The target is the flagellar protein FlgN, from the Terrabacteria group.

Target sequence: MHMGSTAGQLRQILERELAIHRELLRLARSRHLLLKQGRFDEAADLAVLEAAYIVTLRELEARRRQLRHKTSTTVPDVATFTRQIATLVRGLGAVERANRTLWSERVLAPALAAIASASTSQAQARLN

Starting nanobody, numbered sequentially along the chain: EVQLVESGGGLVQAGGSLRLSCVASGITISNHYMAWYRQPPGNERDWVATISKSRTLYADSVKGRFTVSRDNAKNTLYLQMNSLEPEDTATYYCWDFNTKIWGQGTLVTVSS

Predicted complex (target, then binder):
């Protein structure tokens, strides 16, 4: 009864997208702390959980676009949801940039330095 | 041909158990990050459980009832589902984060 309307379905999808973005930011911040503490296996586990939420998020986004394409009905508070999600995306972007820097400094750069020391010509032969 | 093939779904009474299998071919999954998702009728695929090389992670709704595991010799991922509830009714999918492929799904129906 309540959920037969397209506007109701769109609102429900936006609520789920917002909740997922909040979880992604929380996980990214938790992963940042783990990286600073050198707890790399635990940080990797959180990155996998973030990736798992992104799979569901992409399906929600696709369904929202389909429903919106088939109707001109405006969802109440769409602007509010959009603003909240945009704020979370900016915050997530900043944390993820910091996380990539920490990962690069603590893990990737030492590994690349070790590979470069071992063989330069071998790298060309194996880069297909 | 890289494939993930789920099996073990079926009809079960509430409180019952099922074990799902996901057999991989064309790849070796021993160190892959793998997950189970489920898609209730008319909804999106929701995350259920993940296995990494060192840990397992579970959605709150299945924690304590479901166990994900891997048998490297059989190149197979498992989901043991205990104390099943009608809300667990869904098509269950195997997902490989490393190759980004889905299995075809296996239907689990939990009757009240």
């Amino acid at each position: 009864m309540h959920m037969g309307s397209t506007a109701g379905q769109l609102r429900q999808i936006l609520e789920r997208e917002l909740a997922i973005h909040r979880e992604l930011l929380r996980l990214a911040r938790s992963r940042h702390l783990l990286l600073k503490q050198g707890r790399f296996d635990e940080a990797a586990d959180l990155a996998v959980l973030e990736a798992a939420y992104i799979v569901t998020l992409r399906e929600l986004e696709a369904r929202r676009r389909q429903l919106r394409h088939k109707t001109s009905t405006t969802v109440p508070d769409v602007a509010t949801f959009t603003r909240q999600i945009a704020t979370l995306v900016r915050g997530l972007g900043a944390v993820e940039r910091a996380n990539r820097t920490l990962w690069s400094e603590r893990v990737l750069a030492p590994a690349l330095a070790a590979i470069a020391s071992a063989s330069t010509s071998q790298a060309q032969a194996r880069l297909n | 041909e890289v494939q993930l093939v789920e099996s073990g779904g079926g009809l079960v009474q509430a409180g019952g158990s099922l074990r799902l299998s996901c057999v991989a071919s064309g790849i070796t999954i021993s160190n892959h990050y793998m997950a189970w998702y489920r898609q209730p009728p008319g909804n999106e695929r929701d995350w259920v459980a993940t296995i990494s090389k060192s840990r397992t992670l579970y959605a709150d709704s299945v924690k304590g009832r479901f166990t994900v595991s891997r048998d490297n010799a059989k190149n197979t991922l498992y989901l043991q589902m205990n104390s099943l509830e009608p809300e667990d009714t869904a098509t269950y999918y195997c997902w490989d984060f490393n190759t980004k492929i889905w299995g075809q799904g296996t239907l689990v129906t939990v009757s009240s």

All structures and binding changes described here were computed, and none was observed in an experiment.

Round 1 made two replacements in the nanobody, S52A in CDR2 and F97L in CDR3. S52 had hydrogen-bonded to the target's D45, while F97 had rested against its V48, A51 and A52. The pair ranked worse than the starting design. The model could not place the variant reliably, and either change might have been responsible.

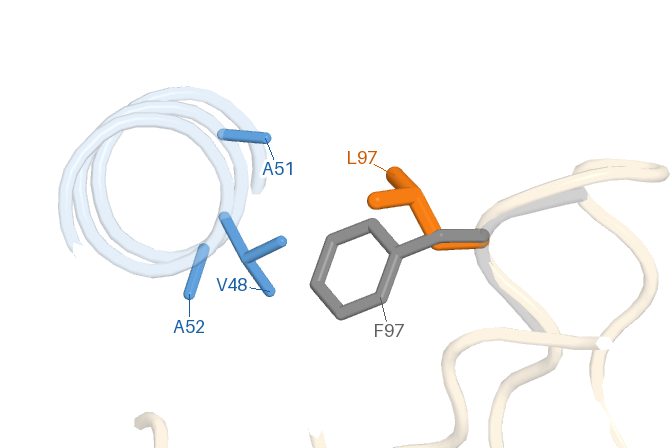
F97L near target V48, A51 and A52, with the variant laid onto the earlier pose; old side chains are gray, new ones orange and target residues blue. Each close-up shows one of several predicted models, with close polar atoms joined by dashes; the text goes by what most predictions agree on, which may be fewer bonds.

Round 2 tried F97L alone, at that same hydrophobic patch. Predicted affinity fell sharply, again without a dependable pose. The leucine was therefore enough to do damage, perhaps because it cannot cover small target side chains as a flat ring does.

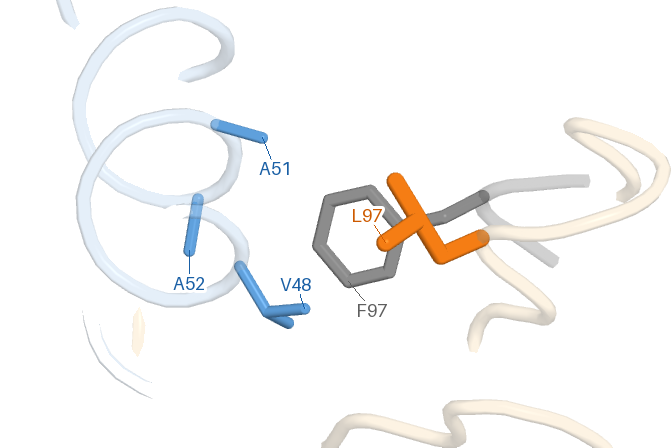
F97L beside target V48, A51 and A52.

Round 3 combined S52G, removing the hydroxyl that bonded to target D45, with K100H at a CDR3 position that had no lasting contact. The variant scored level with the start and was not kept. G52 only grazed D45, and H100 stayed unengaged. The backbones of nanobody K53 and S54 gained hydrogen bonds to D45, possibly compensating, while R55 stopped pressing against it.

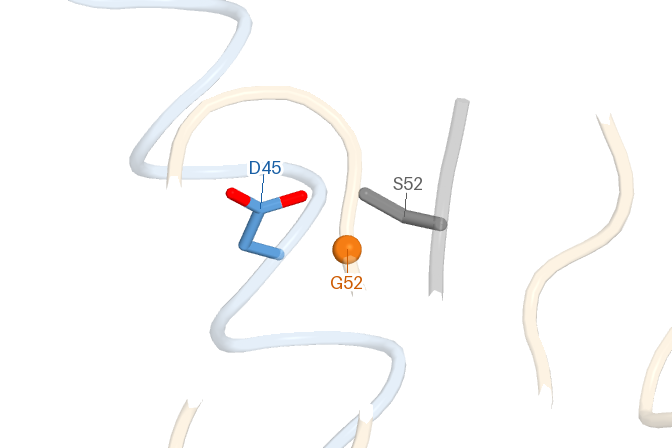
S52G beside target D45.

In round 4, Y33G removed a CDR1 ring that had leaned on target V48. The design was less likely to bind, by the model. Its position on the target was uncertain, but glycine presumably left V48 less covered and the loop more flexible.

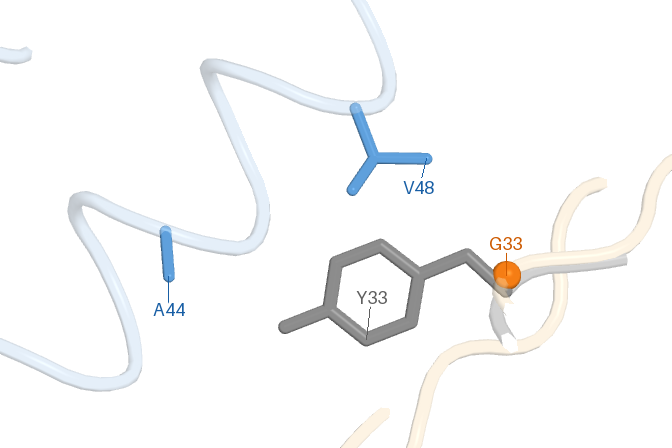
Y33G near target A44 and V48.

Round 5 used F97V to replace the ring lying across target V48, A51 and A52. This was predicted to weaken binding greatly. No convincing pose emerged; valine is hydrophobic, but probably too short to span the patch.

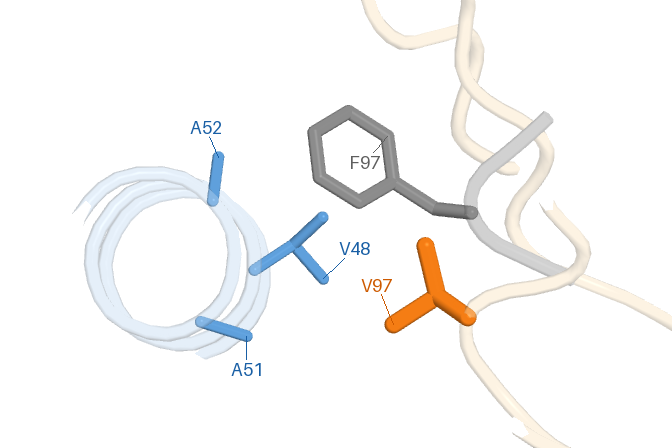
F97V beside target V48, A51 and A52.

Round 6 paired F97L, over the same patch, with R55Y in CDR2, where the arginine had lain against target D45 and formed a salt bridge with it. The result ranked far worse and could not be placed with confidence. Since F97L had done that alone, the cost of losing the arginine remained unknown.

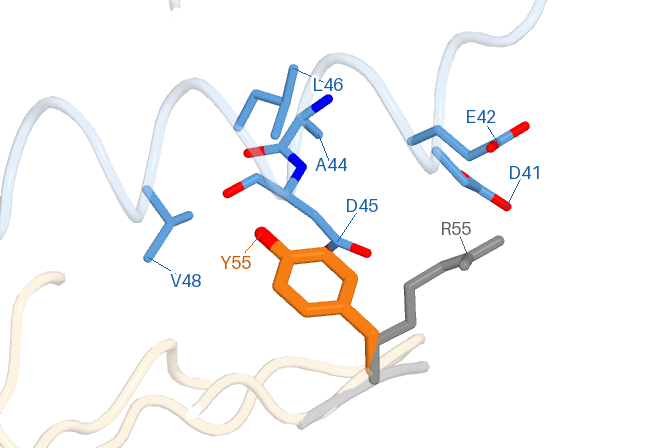
R55Y near target D41, A44, D45 and V48, with the variant laid onto the earlier pose.

Round 7 introduced W95K in CDR3, where the tryptophan had sat against target V55. It scored below the starting design. The lysine hardly reached V55, and a flexible, charged side chain was likely a poor neighbour for that nonpolar residue.

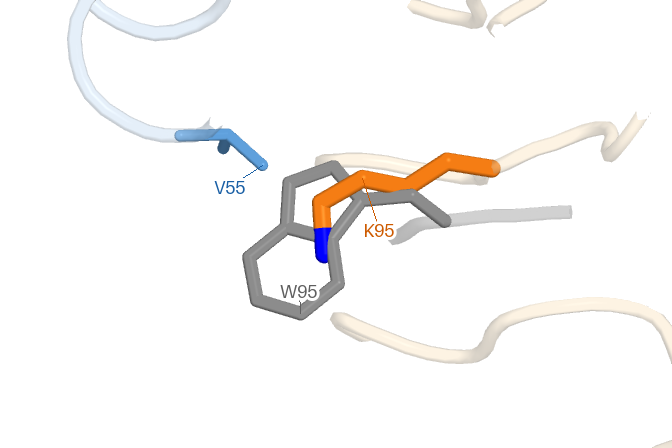
W95K beside target V55.

Round 8 made two CDR2 replacements, T50A and L57T. T50 had brushed target V48, and L57 had nestled against target L49. Predicted affinity fell, and the pose became unreliable. Both changes shortened side chains facing hydrophobic residues, a plausible cause, though their effects could not be separated.

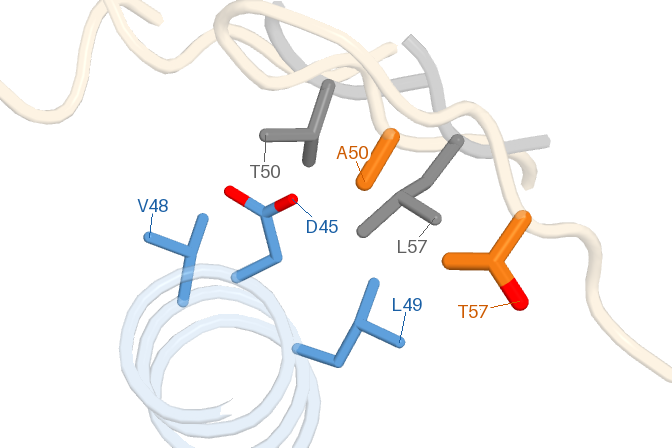
L57T and T50A near target D45, V48 and L49.

In round 9, R55S removed the salt bridge to target D45, and F97M replaced the ring over target V48, A51 and A52. Together they scored far below the start. With no trustworthy pose, the loss could have reflected the missing charge, the missing ring or both.

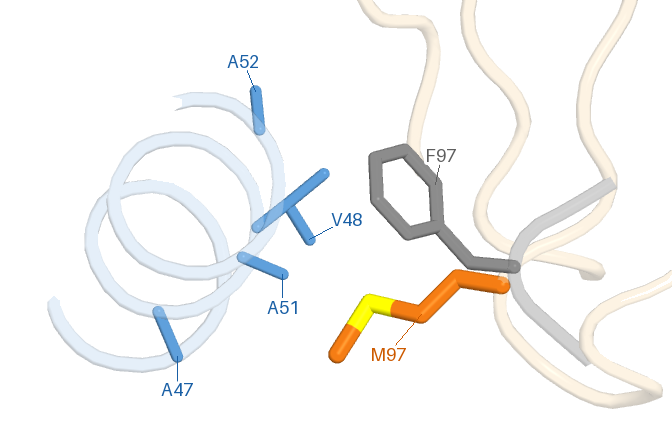
F97M near target A47, V48, A51 and A52.

Round 10 enlarged the ring resting on target V48 through Y33W. The ranking hardly moved, and the replacement was not kept. Tryptophan retained the V48 contact, and in the framework, nanobody E44 settled against target R63. The position appeared to tolerate a bigger ring without profiting from it.

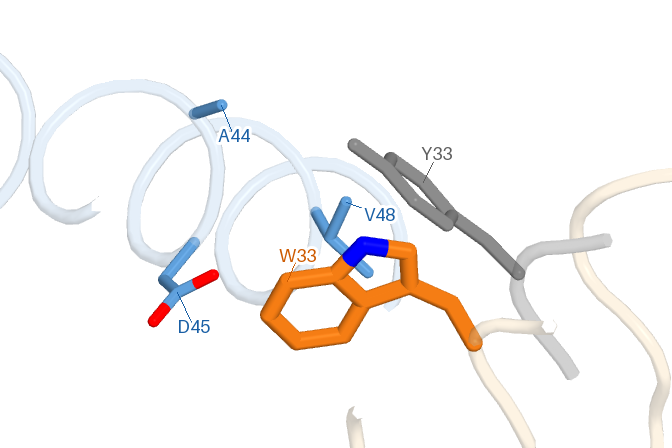
Y33W near target A44, D45 and V48.

Round 11 tested F97Y, adding a hydroxyl to the ring that covered target V48, A51 and A52. The model judged it much less likely to bind and found no reliable pose. Being aromatic was evidently not enough: the hydroxyl may have been crowded, or buried without a hydrogen-bonding partner.

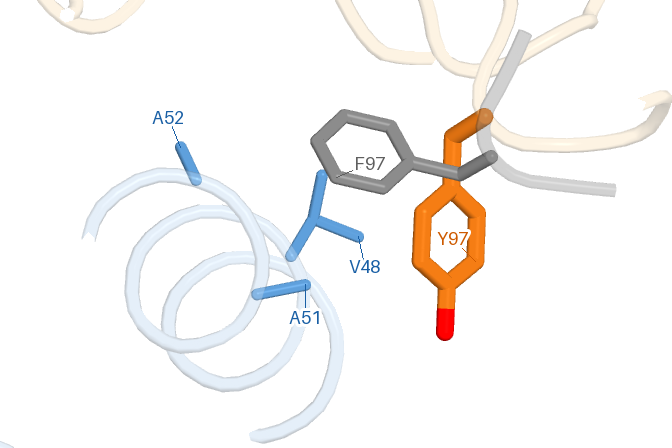
F97Y beside target V48, A51 and A52.

Round 12 shrank the ring next to target V55 with W95F. Predicted affinity was essentially unchanged, so the starting design stayed in place. F95 made no persistent contact, which suggested that touching V55 from here was dispensable and that the earlier lysine had suffered more from its charge or flexibility.

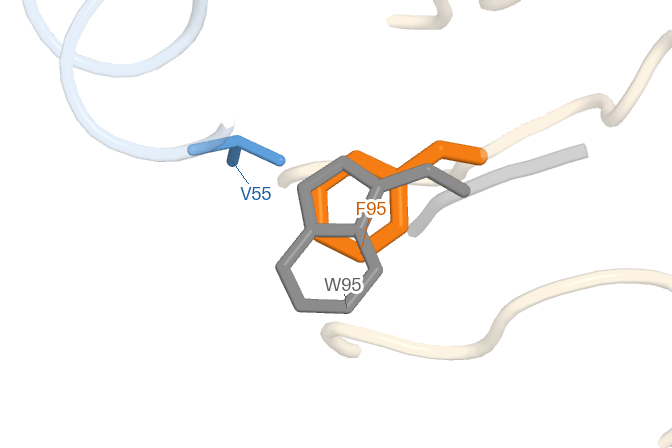
W95F beside target V55.

Round 13 joined H32N, at a CDR1 position with no regular contact, to S52V, which removed the serine's hydrogen bond to target D45. The pair ranked about the same as the start and was set aside. N32 remained unengaged, while V52 met target V48, perhaps trading a polar contact for a comparable nonpolar one.

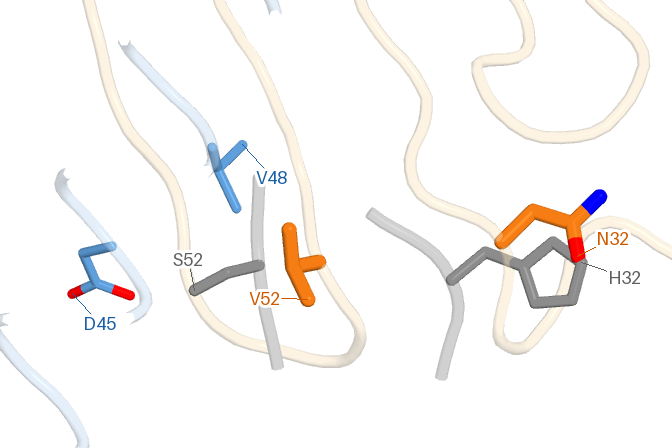
S52V and H32N, with target D45 and V48.

Round 14 combined Y33F and S52A, taking the hydroxyls off the tyrosine against target V48 and the serine bonded to target D45. Predicted affinity rose sharply, and this became the best design so far. F33 kept its hold on V48, and the new alanine fitted against both D45 and V48. Nanobody K53 now lay along target D41 and A44, its backbone hydrogen-bonding to D45. A less polar surface around V48 may have let CDR2 sit more snugly, but neither replacement was tested alone.

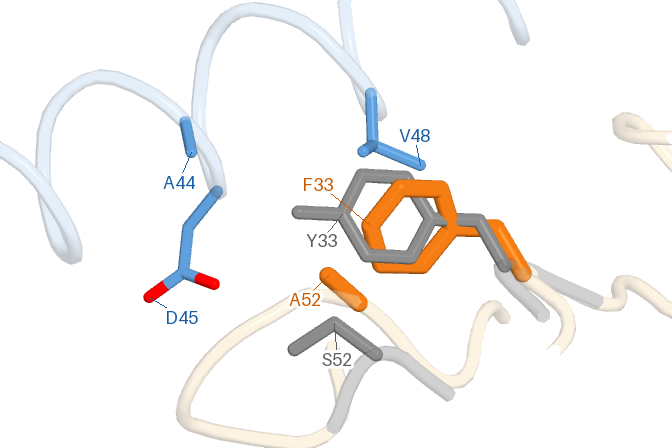
Y33F and S52A near target A44, D45 and V48.

Round 15 added S54N to that design, in which CDR2's S54 had hydrogen-bonded to target D45 through both backbone and side chain. It ranked far worse and was dropped. N54 made no sustained contact. Although nanobody T50 moved against target V48, the nanobody's A52 lost its contact with target D45, its K53 with target D41, and its W47 with target Y53. The longer asparagine probably could not reproduce serine's close bonding geometry, shifting the loop.

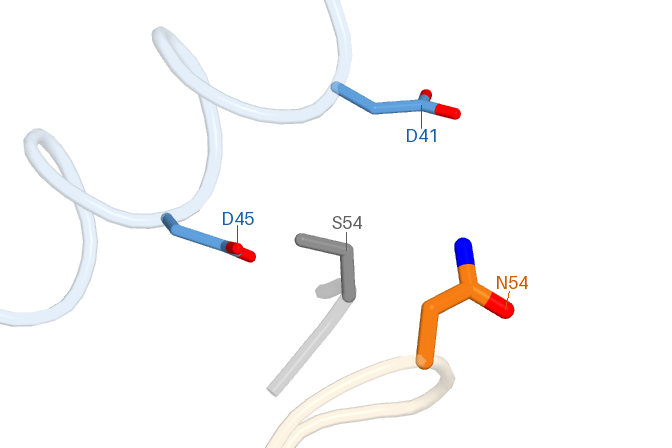
S54N near target D41 and D45.

Round 16 returned to the round 14 design and applied T50V, at a threonine that had only skimmed target V48 and A52. This was predicted to strengthen binding, making it the best design so far. V50 made firm contact with V48, and nanobody D46 gained a hydrogen bond to target T56. Valine has nearly threonine's shape with a methyl in place of the hydroxyl, which likely suited these nonpolar surroundings.

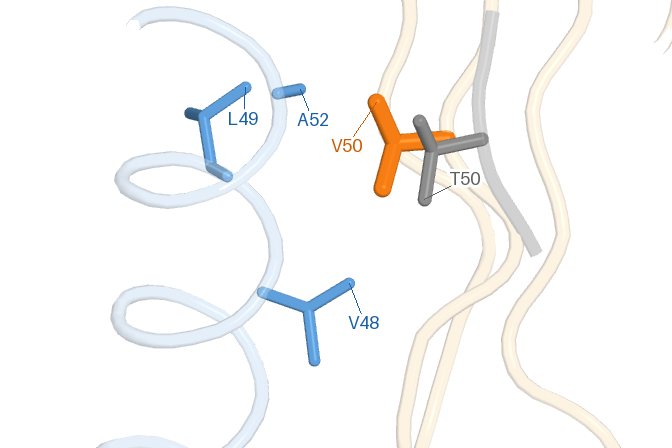
T50V near target V48, L49 and A52.

In round 17, A52F replaced the nanobody alanine tucked against target D45 and V48. The variant scored far below the best design so far and was discarded. Phenylalanine still touched both residues, but nanobody K53 lost target D41 and A44, and nanobody Y37 no longer rested on target A52. The ring seemed to act as a wedge where smaller side chains had fitted.

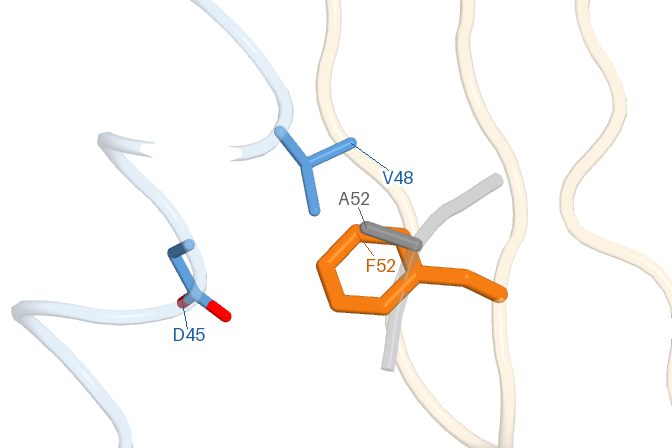
A52F beside target D45 and V48, with the old binder laid onto the new pose.

The best design overall came from round 16 and carried Y33F, T50V and S52A. It ranked far better than the start, with a confidently predicted interface.

Final sequence: EVQLVESGGGLVQAGGSLRLSCVASGITISNHFMAWYRQPPGNERDWVAVIAKSRTLYADSVKGRFTVSRDNAKNTLYLQMNSLEPEDTATYYCWDFNTKIWGQGTLVTVSS

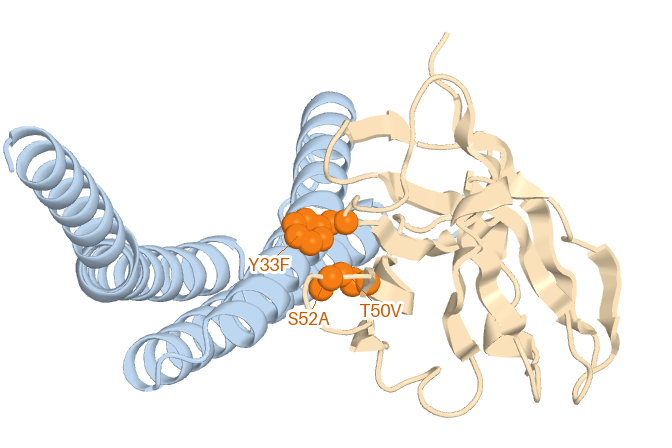
The whole final complex, with the target in pale blue, the nanobody in pale orange and side chains that differ from the start as orange spheres.

The predictions favor a close-fitting, nonpolar cover for the target's helical surface around V48, A51 and A52. On the nanobody, that means phenylalanine at 97, an aromatic ring at 33, valine at 50 and a small residue at 52, with F33 and A52 the best combination tried. Beside this patch, target D45 is held by the nanobody's S54, the backbone of K53 and a salt bridge from R55, while L57 covers target L49.

The framework also carries much of the modelled interface, though no round changed it. Nanobody Y37, W47 and W102 line the target's stretch from L49 to V55, and nanobody E44, R45 and D46 form salt bridges with target R16, E59 and R63.

The predictions argue against leucine, valine or tyrosine at nanobody position 97, glycine at 33, lysine at 95, a bulky ring at 52 and asparagine at 54. They favor keeping hydroxyls away from target V48 while preserving the serine at 54 that bonds to target D45.